A largely nonpolar stretch of helices, interrupted by an acidic side chain and exposed backbone, poses a mixed chemical problem: a binder has to cover the greasy surface without leaving polar groups buried and unpaired. Here that surface belonged to the phospholipid transport system transporter-binding protein of Thalassotalea, and the binder was a 119-residue nanobody. All structures were computed, and each effect came from comparing predicted interfaces rather than from measurement.

Target sequence: MTVKITMNDDGIALAGELTQATITQALEKQSVRFFEQKNVTIDLAGIVKVDTAGLAWLLTLVELASSQSSKVCFTHLSTELQNLVKLSAVDSFLPSH

Starting nanobody: QVKLQESGGGLVQPGGSLRLSCASSVPLRGILIMGWYRQAPGKQRELVAGIFRSGLPDYADSVKGRFTISRDDAKNTVFLQMNSLTTEDTAVYYCNAFLLRSGGLYRYWGQGTQVTVSS

Predicted structure:
Amino acid sequence: MTVKITMNDDGIALAGELTQATITQALEKQSVRFFEQKNVTIDLAGIVKVDTAGLAWLLTLVELASSQSSKVCFTHLSTELQNLVKLSAVDSFLPSH
Amino acid sequence: QVKLQESGGGLVQPGGSLRLSCASSVPLRGILIMGWYRQAPGKQRELVAGIFRSGLPDYADSVKGRFTISRDDAKNTVFLQMNSLTTEDTAVYYCNAFLLRSGGLYRYWGQGTQVTVSS
Repeated sequence: MTVKITMNDDGIALAGELTQATITQALEKQSVRFFEQKNVTIDLAGIVKVDTAGLAWLLTLVELASSQSSKVCFTHLSTELQNLVKLSAVDSFLPSH
Repeated sequence: QVKLQESGGGLVQPGGSLRLSCASSVPLRGILIMGWYRQAPGKQRELVAGIFRSGLPDYADSVKGRFTISRDDAKNTVFLQMNSLTTEDTAVYYCNAFLLRSGGLYRYWGQGTQVTVSS
């Protein structure tokens, strides 16, 4: 029960679940390295479950990117995540595609 | 549990200005995103402006350059300065807050304040 992170020159891919149980202090510490480049794409194709804690964490990544003079864009949002974003009315705060 | 109190709405002529206030019952440092949505008759509620706790703002395209969102942590209040108003800005404006709590992201709404732009 963890989030798997793959970082390469083309971007970042996340796999597993983005939930209250998986958004850990260790994951948050790892995320500080996400935004060393000015434009970062985070691919969510491997995310199979998401709840509002996961959505909140994704929103904190937007805030973190800005604080490091970086821009983030998320790709391959699952239908579940798209629905959660719409229900939460935060679609304009989560840059996608 | 979180209470949001809007004020500052009213009637204004085209080209005029209004400043909306939204007071929070909890410290703004505990609020991830706070902002304003609006709903005109017959339309869906839409984002007007939001501000992250870091101070990073976001604006709808239709209000960029005319509206400014700001925060005062000491007063637990977020402001929306609305300049160069047009009749198309007529709507009920709702304050909104997203909090990080145990169990995830929680959303709270104010009761709304009417803004009417009319000759």

Numbering is sequential along each chain and follows no antibody scheme. In the starting model, CDR1 lay against target L59 and F93, CDR2 covered V62, E63, S66 and F93, and CDR3 reached A56, S88 and V90. From the framework, L47 touched target F93 and Y37 hydrogen-bonded to the backbone of target A89. Each round made one mutation in the reference, meaning the best nanobody up to that point.

In round 1, the predicted consequence of D58K was stronger binding, and the mutant became the reference. This CDR2 residue rested against target F93 both before and after, so the contacts did not explain the gain. Lysine's long aliphatic stem may be a better neighbour for a phenyl ring than a short carboxylate, or the charge reversal may have helped.

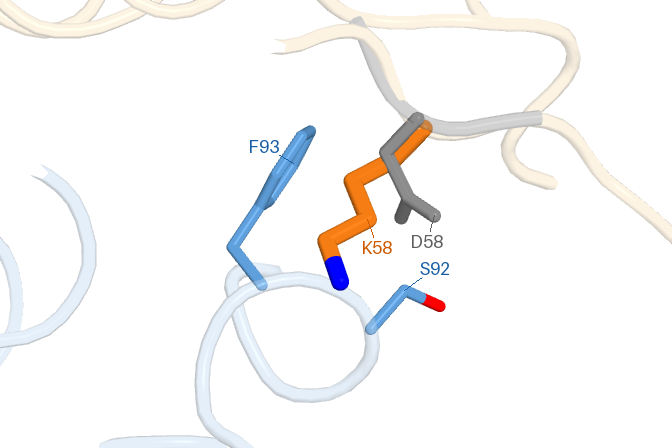
D58K beside target S92 and F93, with the old side chain in gray, the new one in orange and target residues in blue. Each close-up shows one of several predicted models, with close polar atoms joined by dashes; the text follows the consensus of the predictions, so the two can differ.

The binder with F52Y, in round 2, was a weaker predicted hit than the reference and was dropped. In CDR2, F52 had lain against target V62 and F93. Tyrosine kept those contacts, reached E63 and hydrogen-bonded to the F93 backbone, while binder R53 lost its packing against E63. The new bond perhaps failed to repay the cost of stripping water from the hydroxyl.

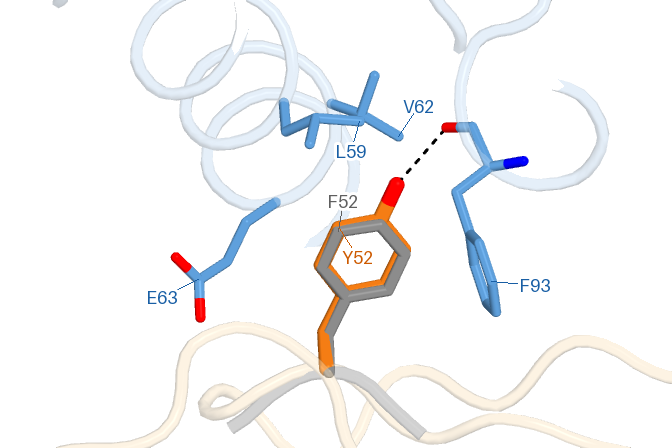
F52Y with target L59, V62, E63 and F93.

Relative to the reference, R107L in round 3 seemed to leave predicted complex formation about the same, so arginine stayed. This CDR3 residue had leaned on target S88 and hydrogen-bonded to the backbone of L87 and S88, whereas leucine only grazed S88. Those bonds may have been worth little on balance, as often happens where water competes for them.

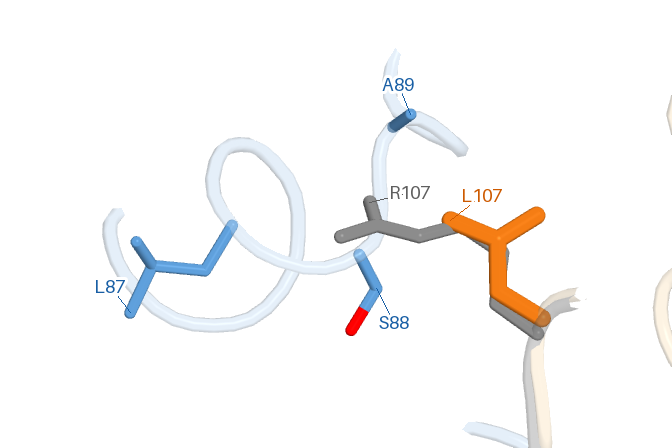
R107L near target L87, S88 and A89.

In round 4, F52W roughly preserved predicted binding and was not adopted. The larger ring added target L59 and E63 to the existing V62 and F93 contacts, while binder K58 reached target S92 and binder L105 reached L59. However, binder I33 came away from L59, and binder S54 lost its packing and backbone hydrogen bond with E63. The gains and losses plausibly cancelled.

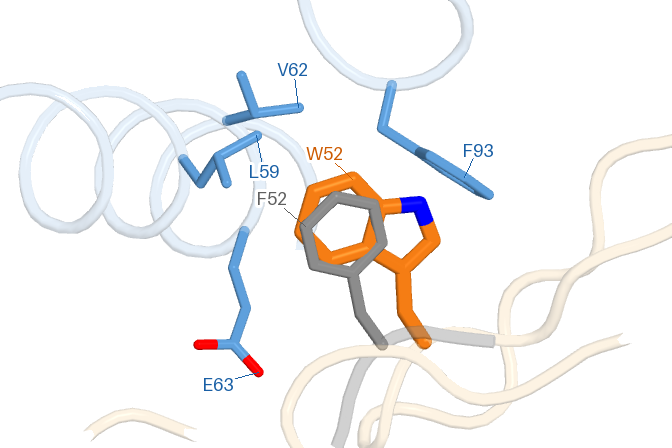
F52W among target L59, V62, E63 and F93.

Round 5's F98R gave a stronger predicted hit and became the reference. The CDR3 phenylalanine had sat against target S88 and V90; arginine instead hydrogen-bonded to the backbone of S88 and A89. Exposed carbonyls are natural partners for a guanidinium group, which probably explained the gain. Elsewhere, binder L32 shifted from target L59 to E63, binder L100 picked up T60, and binder L105 lost a backbone hydrogen bond to target T52.

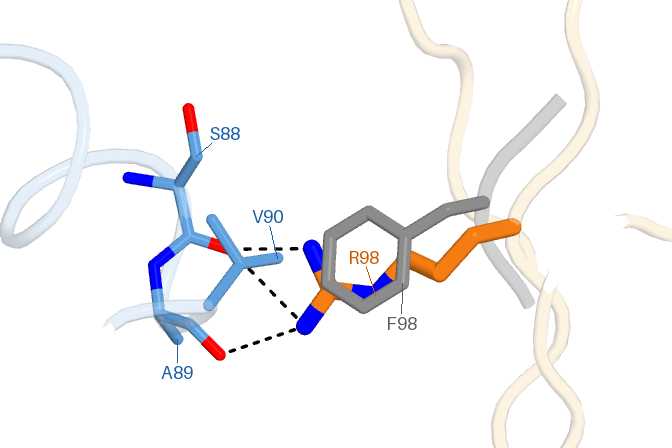
F98R with target S88, A89 and V90.

Against that reference, L100I in round 6 appeared to favor complex formation in the model, and it was carried forward. In CDR3, leucine had touched target A56 and T60, while isoleucine kept only A56, and binder L32 regained target L59. Moving the branch closer to the backbone may have let the neighbouring side chains settle better, even though this residue itself touched less.

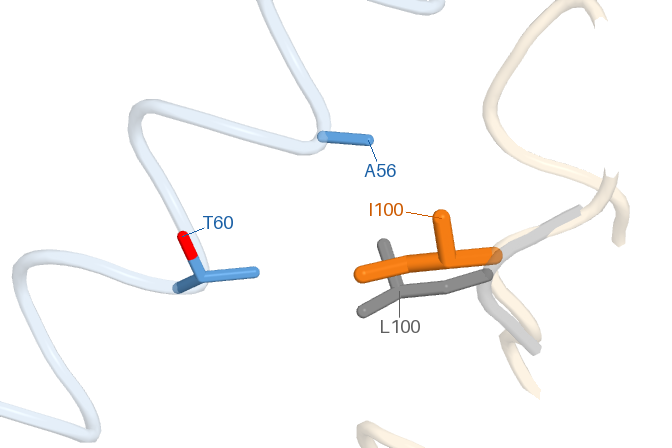
L100I beside target A56 and T60.

The computed consequence of R107H in round 7 was weaker binding, and the reference stood. Histidine made no persistent contact with the target, giving up arginine's hold on L87 and S88, although binder L105 recovered its backbone hydrogen bond to target T52. Leucine had shed the same bonds without penalty in an earlier background, so their loss alone was not a sufficient explanation.

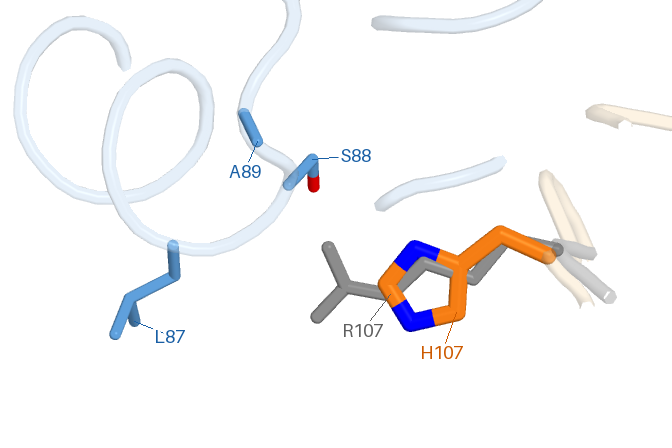
R107H near target L87, S88 and A89.

With S54Y, in round 8, the nanobody was predicted to be a weaker hit, and serine was retained. Either CDR2 residue lay against target E63 and hydrogen-bonded to it through the binder's backbone. Around it, binder I33 gained target L59, R53 traded packing on E63 for a backbone hydrogen bond, L105 left L59, and R107 lost its bond to S88. The ring apparently disturbed the interface without finding a new partner.

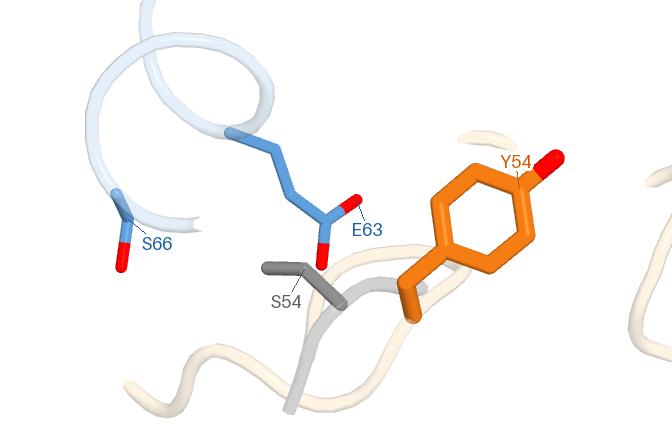
S54Y with target E63 and S66.

Relative to the reference, L105I in round 9 seemed to disfavor the modelled complex and was set aside. The CDR3 leucine had spanned target L55, A56 and L59, but isoleucine missed L59. Binder S102 gained a hydrogen bond to target Q20, while binder Y37 and R107 lost theirs to A89 and S88, respectively. The swap that had helped at position 100 probably cost needed reach here.

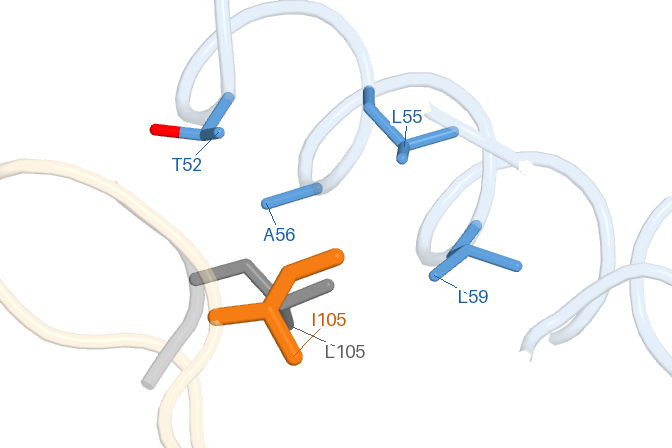
L105I among target T52, L55, A56 and L59.

In round 10, L32N greatly weakened predicted binding and was discarded. In CDR1, leucine had rested on target L59 and T60, whereas asparagine merely brushed E63. Binder K58 gained target S92, but binder S54 and R107 lost hydrogen bonds to E63 and L87, respectively, and L105 came off A56. A short polar amide was presumably poor cover for this nonpolar part of the helix.

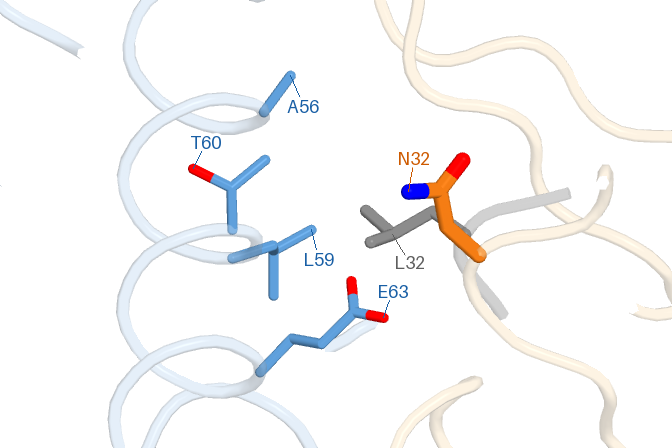
L32N with target A56, L59, T60 and E63.

The binder carrying R107Y, in round 11, was a far weaker predicted hit and was not kept. Tyrosine still touched target S88 and bonded to its backbone, losing only the bond to L87, which hardly accounted for so large a drop. Taken with leucine and histidine, the result suggested that this position accepted a flexible, open chain more readily than a rigid ring.

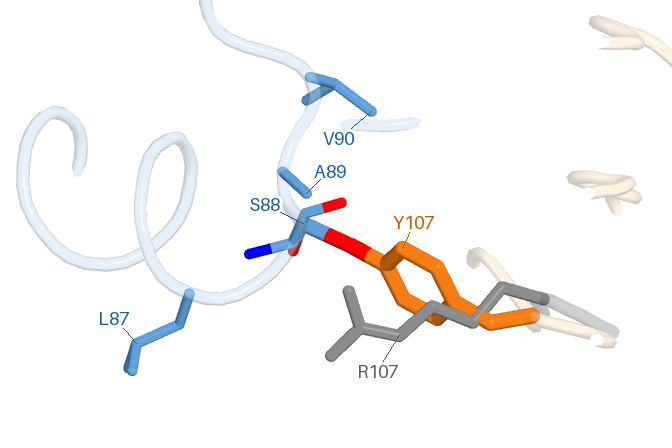
R107Y near target L87, S88, A89 and V90.

Compared with the reference, I33V in round 12 appeared to disfavor predicted complex formation strongly, so isoleucine stayed. Both versions of this CDR1 residue contacted target F93, leaving the result unexplained by the contacts. The extra carbon of isoleucine might have filled space beside the ring or supported the nanobody's own loops.

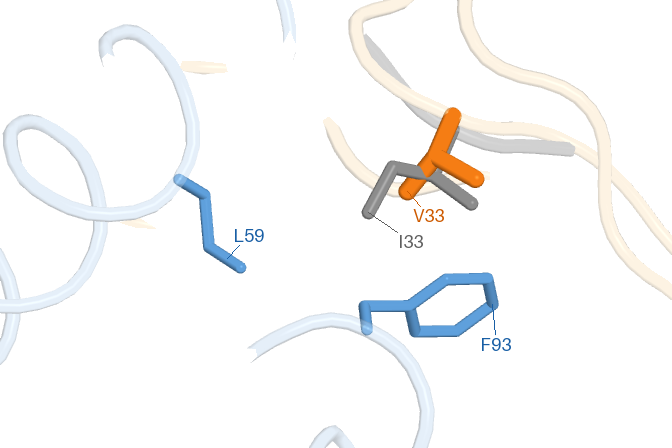
I33V beside target L59 and F93.

The consequence of G104H in round 13 was essentially unchanged predicted binding, and the reference kept its glycine. That CDR3 residue had only skimmed target T52, A53 and A56, while histidine lay against Q20 and hydrogen-bonded to it. There was evidently room for a side chain, but the polar contact may have only offset its cost in desolvation or loop strain.

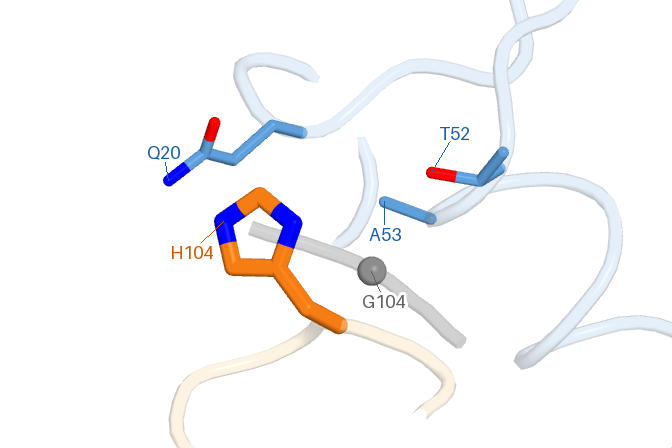
G104H with target Q20, T52 and A53.

Round 14's L32V made a much weaker predicted hit than the reference and was rejected. Like asparagine, valine lost target L59 and T60 and made only glancing contact with E63. Binder I33 picked up L59 without rescuing the design. Since valine is also nonpolar, the position seemed to need leucine's length as well as its hydrophobicity.

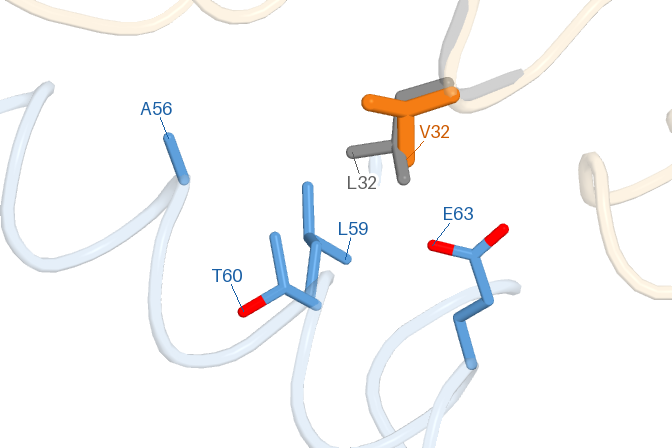
L32V among target A56, L59, T60 and E63.

Relative to the reference, F52L in round 15 seemed to disfavor the computed complex sharply, and phenylalanine remained. By then F52 contacted target L59, V62, E63 and F93. Leucine scarcely reached V62 and F93, and binder S54 lost its backbone hydrogen bond to E63. Alongside the tolerated tryptophan and the poorer tyrosine, this pointed to a need for a broad aromatic face without a hydroxyl at its tip.

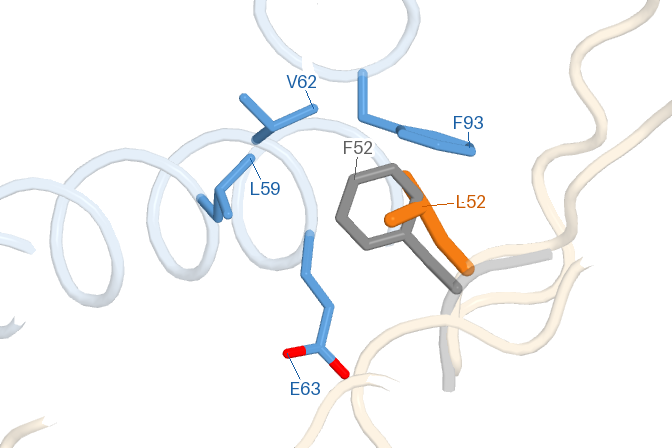
F52L with target L59, V62, E63 and F93.

In round 16, G50I left predicted binding far weaker and was not taken forward. This CDR2 glycine had been just within reach of target F93. The mutant could not be placed reliably on the target, so its contacts were unknown. A bulky, branched side chain may have occupied space that F93 needed, though no dependable structure supported that idea.

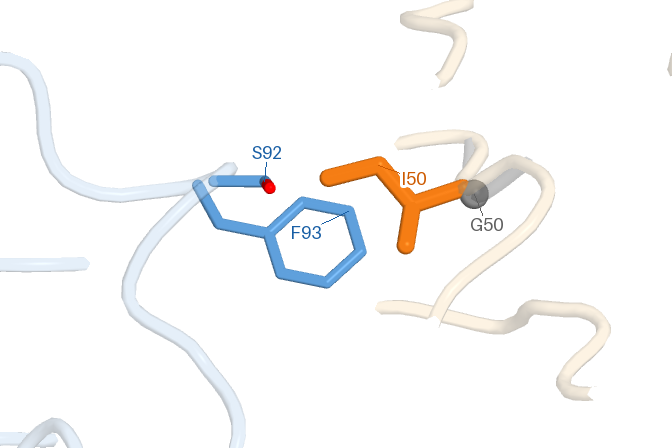
G50I laid onto the earlier design's pose, with target S92 and F93.

The best design overall was the reference established in round 6, carrying D58K, F98R and L100I. It was predicted to bind far better than the starting nanobody, and its interface was modelled with confidence.

Final nanobody: QVKLQESGGGLVQPGGSLRLSCASSVPLRGILIMGWYRQAPGKQRELVAGIFRSGLPKYADSVKGRFTISRDDAKNTVFLQMNSLTTEDTAVYYCNARLIRSGGLYRYWGQGTQVTVSS

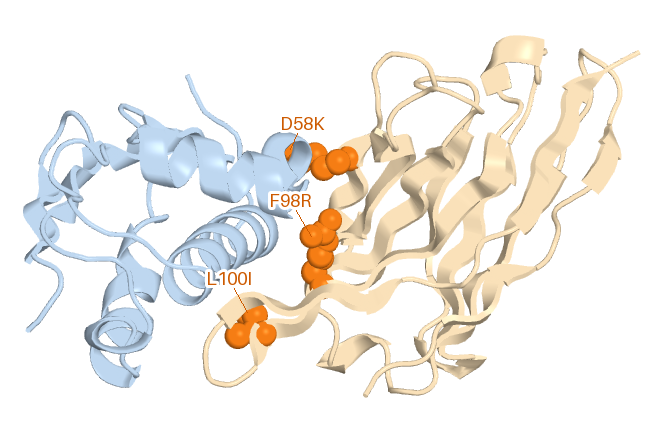
The whole final complex, with the target in pale blue, the binder in pale orange and the side chains changed by D58K, F98R and L100I as orange spheres.

The predictions favored a binder that covered the target's nonpolar surface with closely fitted side chains. Along the helix from target L55 to E63, that meant leucine at binder positions 32 and 105, isoleucine at 100 and phenylalanine at 52, where tryptophan did about as well. Around target F93, it meant isoleucine at 33, glycine at 50 and lysine rather than aspartate at 58. Binder L47 and L56 also contacted the target but were never varied.

At the target backbone from L87 to A89, the models favored hydrogen-bond donors, most clearly arginine at binder position 98. Binder Y37 and R107 bonded there too, although Y37 went untested and leucine was a comparable substitute at 107 in an earlier design. Target E63 was met by a salt bridge from binder R53, also untested, and by the backbone of a small S54.

The changes the predictions argued against were shortening the hydrophobic side chains at 32 and 33, making 32 polar, removing or hydroxylating the ring at 52, β-branching at 105, adding bulk at 50, and placing rings at 54 or 107. An added hydrogen bond was no guarantee of better predicted binding, whereas a single carbon lost from a well-fitted side chain could cost a great deal.